# Changing an antibody Fv against a SpoVG family protein

The target was a SpoVG family protein from Agathobacter rectalis.

Target sequence: MDISVKLGLTKGDSNVKALATVTIDNQFAIHGLKVVEGKKGDFIAYPSQKKADGSYADVAHPVTAEARQAINDAVIAAYDKAREKAAEVAKEDVEPER

Starting Fv, with VH and VL each numbered sequentially: VH: QVQLVQSGAEVKKPGSSVKVSCKASGGSISSGELSWVRQAPGQGLEWMGWIISKDDIYNYAQKFQGRVIITADESSNTAYMELNSLKSEDTAVYYCAKNVKVYKKVGGKLKLVRKNIWGQGTMVTVSS VL: DIVLTQTPLSLPVSLGDQASISCRSSQSVVDSDGYGLLHWYLQKPGQSPKLLIYKVSFRESGVPDRFSGSGSGTDFTLKISRVEAEDLGVYFCSQLTLILILTFGAGTKLELK

Predicted structure:
Amino acid sequence: MDISVKLGLTKGDSNVKALATVTIDNQFAIHGLKVVEGKKGDFIAYPSQKKADGSYADVAHPVTAEARQAINDAVIAAYDKAREKAAEVAKEDVEPER
Amino acid sequence: QVQLVQSGAEVKKPGSSVKVSCKASGGSISSGELSWVRQAPGQGLEWMGWIISKDDIYNYAQKFQGRVIITADESSNTAYMELNSLKSEDTAVYYCAKNVKVYKKVGGKLKLVRKNIWGQGTMVTVSS
Amino acid sequence: DIVLTQTPLSLPVSLGDQASISCRSSQSVVDSDGYGLLHWYLQKPGQSPKLLIYKVSFRESGVPDRFSGSGSGTDFTLKISRVEAEDLGVYFCSQLTLILILTFGAGTKLELK
């Protein structure tokens, strides 16, 4: 299963740190994944919608542990890379020493 | 020299969308980040967001989240900013800006230095 | 969010005067490496903004040495030792976070008396 990630860093009033779109096997895209800051570290929230009774139901989610781990790992890796790249760009100097 | 050349002025109705282009010459649009900044008449500068297209990452200012889409097309060396659901308050000059890396000869050696460049601006007028 | 407060909002001068423009941030802008990610731009009438000073005190290539930046923590100053006609316009301070969120001050208009 080939997974590509397009990632938007975000700053909002919530613990949501990024928005992600994953494309599976270059054939199927899932929008609205979120990187969420939790007490035990960052985790992935899958797209969901609020039901009439106030509870939430997932719109799209992995149905196997292997698929869930693969998608979670790809999104977290993309998030870490995006943070590192953004920080690198923010700190760029006029005359780099190397 | 690296330059950013933007598309021409536009007049739009409320509720419509606008897509402004920013073409790079003398350098790659995908090298480093490209930002969009707007300025309402007589007002200050307001950051809208950026893209690092080579890495498929972006960041939108919270005010524009859900209304702005920033993209780049490497084959045409052009970035785009699309703003949806336009209001009269969106009347502004829209700028693209980026930092580029250029070599400068210092003391007989080439050093890589940063240079900040801005497009000429694109006036977008939203009126009924 | 970081708020940048510039003073004064208008600064009338005569050519040859020294000018001083203040920018105060609501939070520290110093990164973990000790660098302030605070920058100064000039926008001349009818033109795009132009970067003058980056990281508090470093001049962008081509900027005359009559421009200097200083400050630390939350208080920053741009000085012009001898104002020339080409220096007239609006000066903006800006701040950049490590996730590239950019904030601008409201601007200071440098204009002739």

Every structure and outcome here was computed, and none was confirmed by experiment.

1. The predicted consequence of VH I52→M + VH D55→E was stronger binding. Both positions lay in CDR-H2, against K85 on the target's helix. Methionine kept that contact and also reached target V89, while glutamate, one carbon longer than aspartate, added a salt bridge to K85. Extra reach plausibly helped, though neither change was tested alone. This mutant became the baseline.

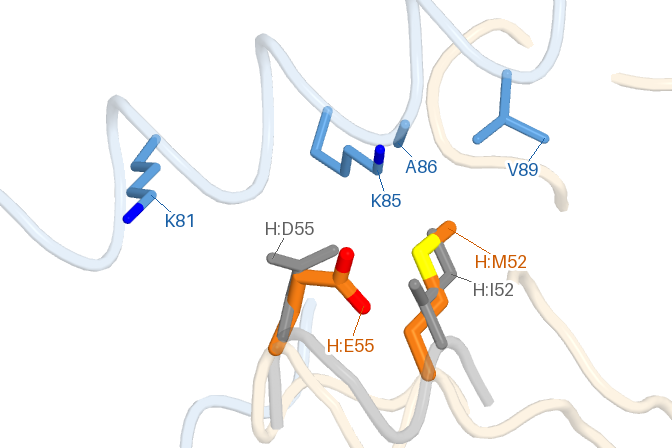
VH I52→M + VH D55→E near target K85 and V89, with old side chains in gray, new ones in orange and target residues in blue. Each close-up shows one of several predicted models, with close polar atoms joined by dashes; only those that persist from model to model count as bonds in the text.

2. Relative to the baseline, VL D31→L + VL Y35→D weakened the modelled association. In CDR-L1, the new leucine packed against target A90 and K91, which the aspartate had only grazed. However, VL position 35 lost its contact with target V94, and VL D33 came off target K91. The added packing apparently did not cover the losses, and the baseline stayed.

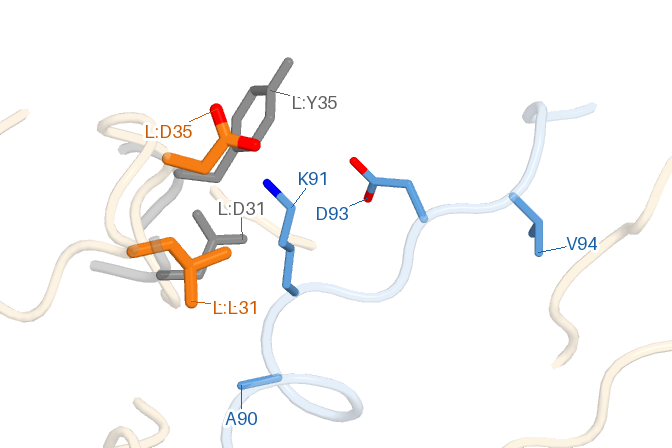
VL D31→L + VL Y35→D, shown with target A90, K91, D93 and V94.

3. VL D31→L alone compromised predicted affinity. Leucine again settled against target A90 and K91, but VL D33 lost its salt bridge to K91 and VL Y35 left target V94. In this baseline, a hydrophobic contact seemed to come at the expense of its neighbors' interactions.

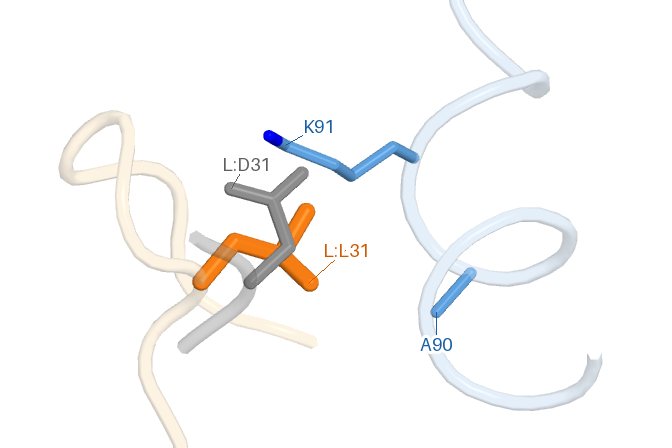
VL D31→L beside target A90 and K91.

4. With VL Y35→D + VL L100→G, predicted recognition deteriorated sharply. The tyrosine had touched target V94, and the CDR-L3 leucine had rested on A86, V89 and A90 of the target's helix. Two large side chains disappeared at once and no reliable binding arrangement emerged, so the blame could not be divided.

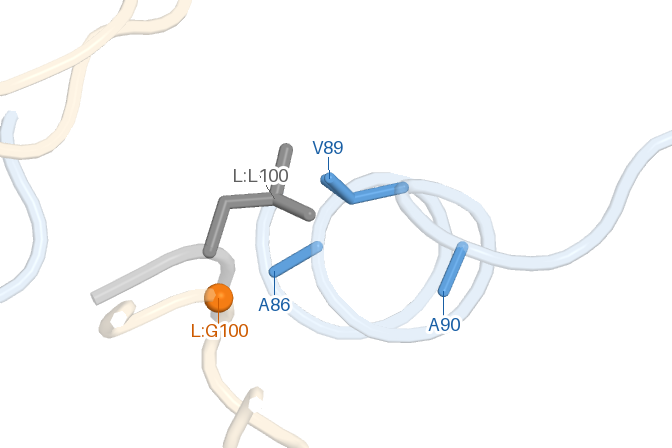
VL L100→G with target A86, V89 and A90.

5. The VH E33→M + VL K55→Y mutant was expected to bind far less tightly than the baseline. VH E33, in CDR-H1, had only brushed target V89, but VL K55, in CDR-L2, had hydrogen-bonded to the backbone of target A90 and K91. Neither replacement held a steady contact, and the Fv shifted, bringing CDR-H3 against target V89, E92 and E97. Lysine suits the exposed carbonyls at the end of a helix, so its removal was a plausible cause, though not an isolated one.

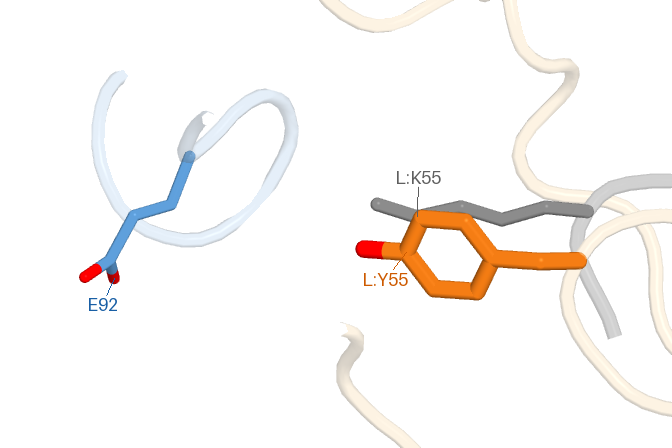
VL K55→Y near target E92, with the old binder laid onto the new pose.

6. Benchmarked against the baseline, VL D33→N + VL Y35→N ranked lower for predicted binding. Asparagine has nearly the shape of aspartate but no charge, and at VL position 33 it gave up the salt bridge to target K91, merely skimming target D93. VL position 35 also let go of target V94. Either loss could have mattered.

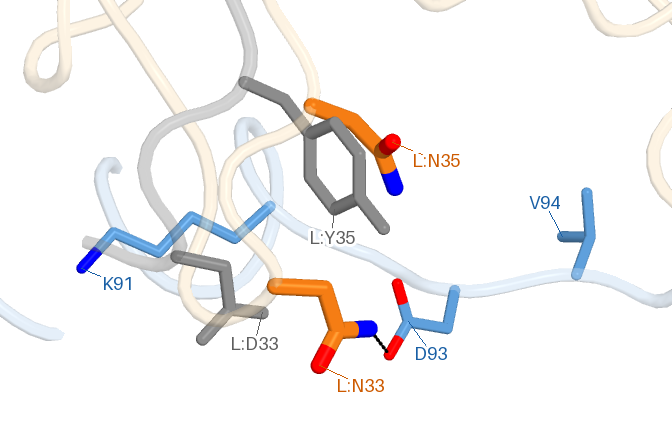
VL D33→N + VL Y35→N with target K91, D93 and V94.

7. VH K104→E brought a large drop in predicted binding and left no dependable pose. This CDR-H3 lysine had made no steady contact with the target, so lost contacts did not explain the result. One possibility was repulsion between the new glutamate and the target's acidic tail, which includes E92, D93 and E97.

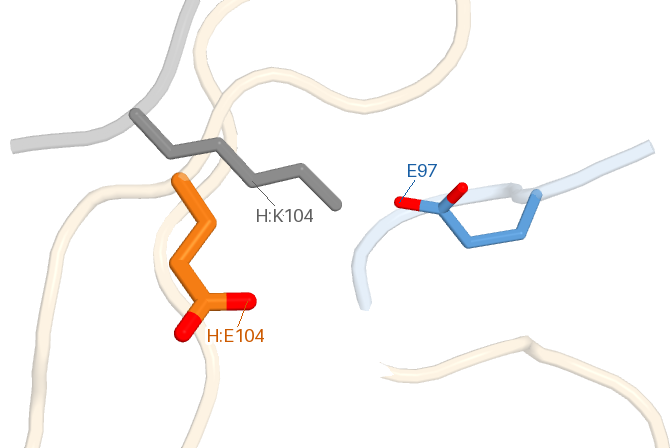
VH K104→E near target E97, with the mutant laid onto the earlier design's pose.

8. VH K104→S + VL Y35→L left the modelled association about where it was. Serine, like the lysine before it, made no lasting contact, and leucine did not keep the tyrosine's hold on target V94. Neither the positive charge nor the aromatic ring therefore looked essential, and the harm from glutamate at VH position 104 more likely reflected its negative charge. The baseline was retained.

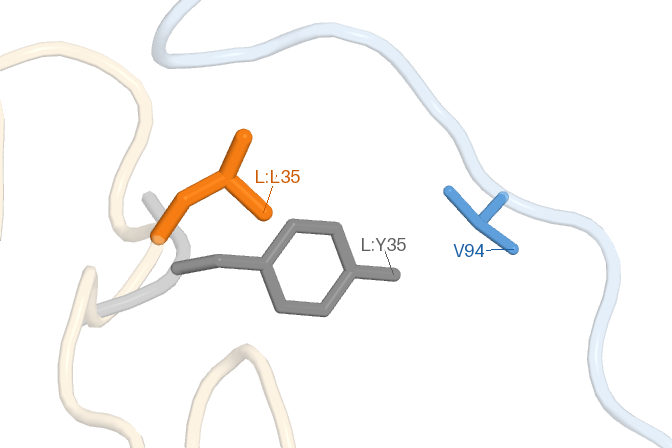
VL Y35→L beside target V94.

9. The VH E55→W + VH Y58→D changes severely compromised predicted affinity, and no credible complex was found. Tryptophan could not reproduce the glutamate's salt bridge to target K85. VH Y58 had lain along target K6, L7 and G8, with backbone hydrogen bonds to L7 and L9 of that strand. CDR-H2 was thus altered where it met both helix and strand, and either change might have been enough.

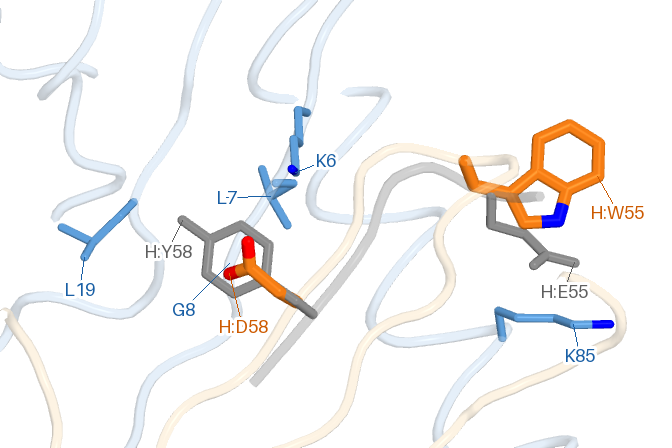
VH E55→W + VH Y58→D laid onto the earlier design's pose, with target K6, L7, G8, L19 and K85.

10. Once VH L112→K + VL T97→R were made, predicted recognition declined. Both positions were peripheral: the CDR-H3 residue went from grazing target E95 to grazing V94, and the CDR-L3 residue stayed at the fringe of target A90. VL K55 gained a salt bridge to target D93 but lost its hydrogen bond to the A90 backbone and its contact with V94. Neither added charge found a partner of its own.

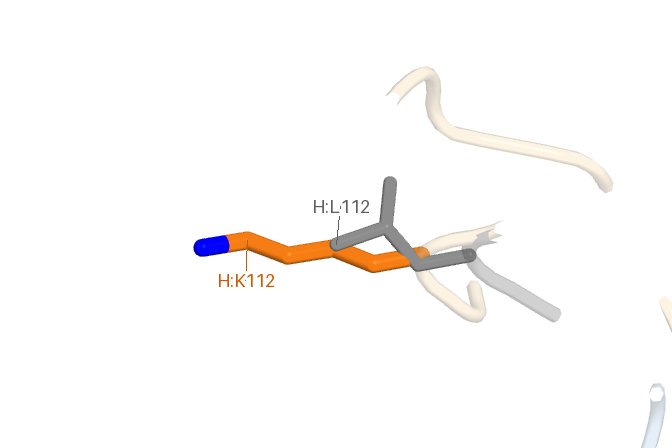
VH L112→K, with no target residue close enough to be drawn.

11. The VL Y35→D mutant was expected to bind much less tightly than the baseline, and it had no trustworthy pose. Since leucine had been tolerated here in mutant 8, losing the contact with target V94 seemed an insufficient explanation. A negative charge near the acidic tail was a likelier problem. This change could have accounted for mutant 4 by itself, although the milder decline of mutant 2 suggested that its cost depended on its neighbors.

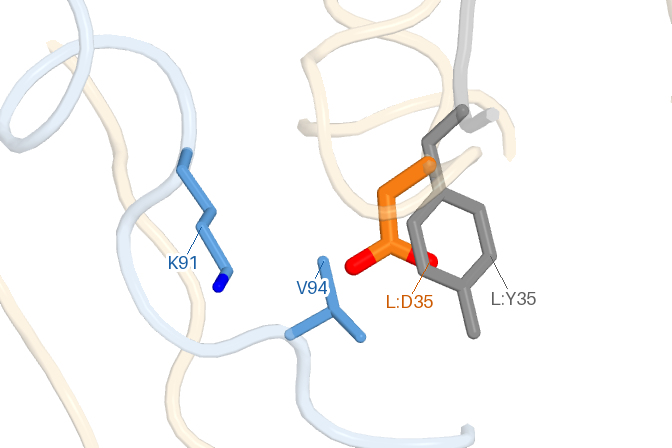
VL Y35→D laid onto the earlier design's pose, with target K91 and V94.

12. Against the baseline, VH Y58→L ranked far lower for predicted binding, again without a reliable pose. Leucine could in principle make the same backbone hydrogen bonds to target L7 and L9, so the side chain evidently mattered. A flat ring can lie over the space left by a glycine such as target G8, which neither leucine nor the aspartate of mutant 9 would cover as well.

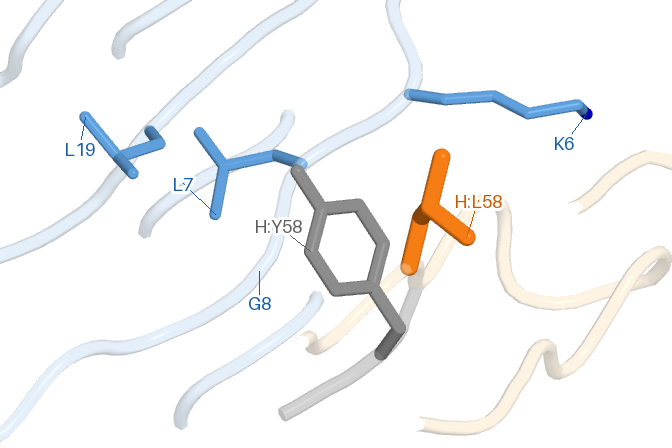
VH Y58→L with target K6, L7, G8 and L19.

13. The computed consequence of VH M52→S + VL L100→F was much weaker binding, with no convincing placement of the Fv. Serine was too short to match the methionine's packing on target K85 and V89. Phenylalanine added bulk where leucine had met target A86, V89 and A90. A gap, crowding or both could have spoiled the fit to the helix.

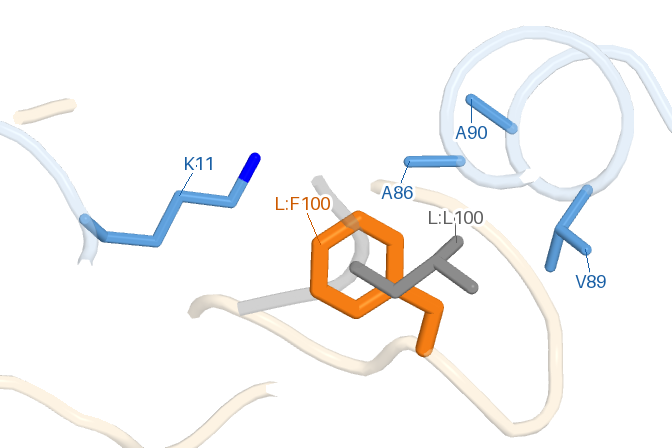
VL L100→F with target K11, A86, V89 and A90.

14. Relative to the baseline, VH E33→K strengthened the modelled association. Lysine touched target V89 as lightly as glutamate had, and a few contacts elsewhere disappeared, including the backbone hydrogen bond from VL L98 to target A87. The contacts did not explain the gain, though the charge reversal may have suited the acidic tail. This mutant became the baseline.

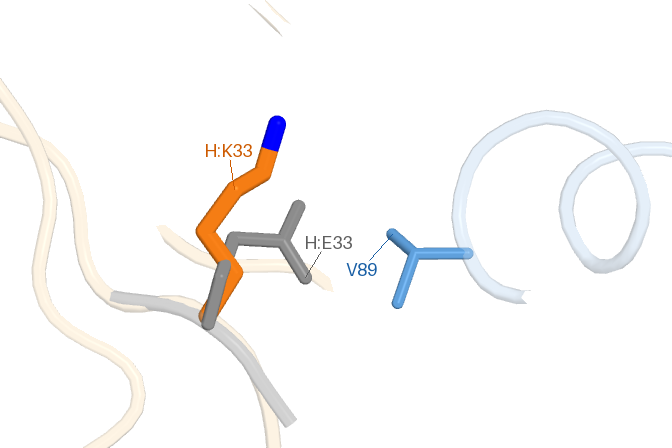
VH E33→K beside target V89.

15. The VL L100→G + VL L102→E changes boosted predicted affinity. Glycine gave up the leucine's packing on target A86, V89 and A90, while VL position 102 had no steady contact before or after. Meanwhile, VH K33 packed against V89, VH W50 reached A86, and VL L98 regained its hydrogen bond to target A87. Removing bulk may have let the helix settle against VH, but the glutamate's share was unknown. Both changes joined the baseline.

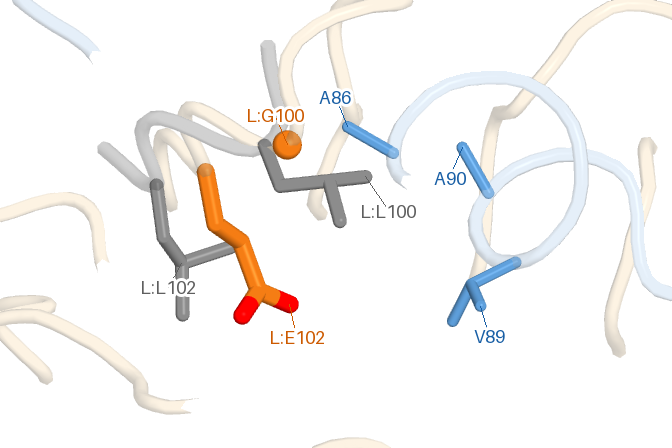
VL L100→G + VL L102→E with target A86, V89 and A90.

16. With VH K104→Q + VL D31→L, predicted recognition continued essentially unaltered. By now VH K104 had formed a salt bridge to target E97, which glutamine lost, while the leucine only brushed target K91. A neutral residue again seemed acceptable at VH position 104, and the leucine's earlier penalty was not apparent in this combination. The baseline stayed.

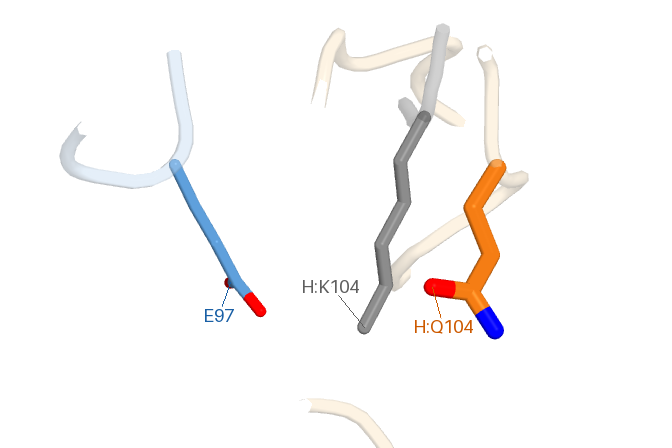
VH K104→Q near target E97.

17. The VL L37→V + VL L98→P mutant was expected to bind far less tightly than the baseline. The shorter valine loosened CDR-L1's contact with target A90. In CDR-L3, proline lost the leucine's packing on target A87 and K91 and its backbone hydrogen bond to A87, while VL I99 came off target L9. Proline lacks a backbone NH and restricts loop shape, making it a reasonable suspect, but it was not tested alone.

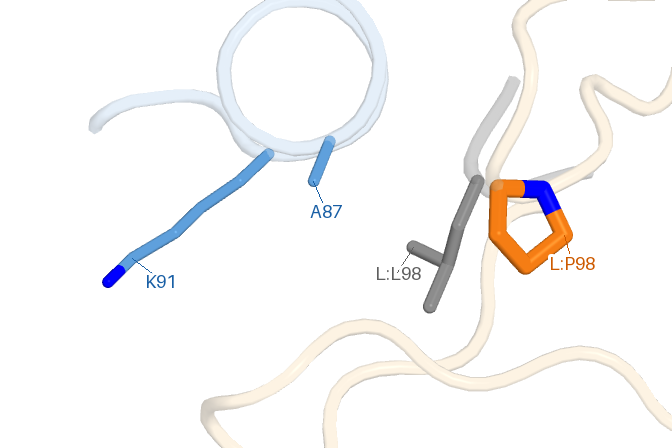
VL L98→P with target A87 and K91.

The best design overall was mutant 15, which carried VH E33→K + VH I52→M + VH D55→E + VL L100→G + VL L102→E. Its predicted binding was far better than that of the starting Fv, and its interface was modelled with confidence.

Final sequence: VH: QVQLVQSGAEVKKPGSSVKVSCKASGGSISSGKLSWVRQAPGQGLEWMGWIMSKEDIYNYAQKFQGRVIITADESSNTAYMELNSLKSEDTAVYYCAKNVKVYKKVGGKLKLVRKNIWGQGTMVTVSS VL: DIVLTQTPLSLPVSLGDQASISCRSSQSVVDSDGYGLLHWYLQKPGQSPKLLIYKVSFRESGVPDRFSGSGSGTDFTLKISRVEAEDLGVYFCSQLTLIGIETFGAGTKLELK

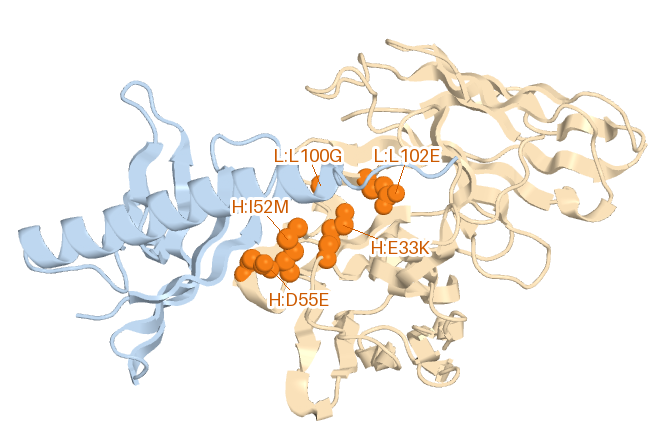
The whole final complex, with the target in pale blue, the binder in pale orange and the side chains that differ from the start as orange spheres.

The predictions favored a binder that held the target's strand and helix together. Along the strand from K6 to L9, that meant backbone hydrogen bonds from VH D56 and VH Y58, with the tyrosine ring preserved. On the helix, it meant a long hydrophobic side chain at VH 52 for target K85 and V89, paired with glutamate at VH 55 for K85. Leucines at VL 37 and VL 98 and lysine at VL 55 held the helix's far end, while glycine at VL 100, alongside glutamate at VL 102, appeared to make room for VH.

Near the target's acidic tail, the predictions favored lysine over glutamate at VH 33, lysine or a neutral polar residue at VH 104, and tyrosine or leucine at VL 35. They argued against acidic residues at VH 104 and VL 35 and against replacing VH Y58. Proline at VL 98, phenylalanine at VL 100, serine at VH 52 and tyrosine at VL 55 also looked best avoided, though each was seen only alongside another change.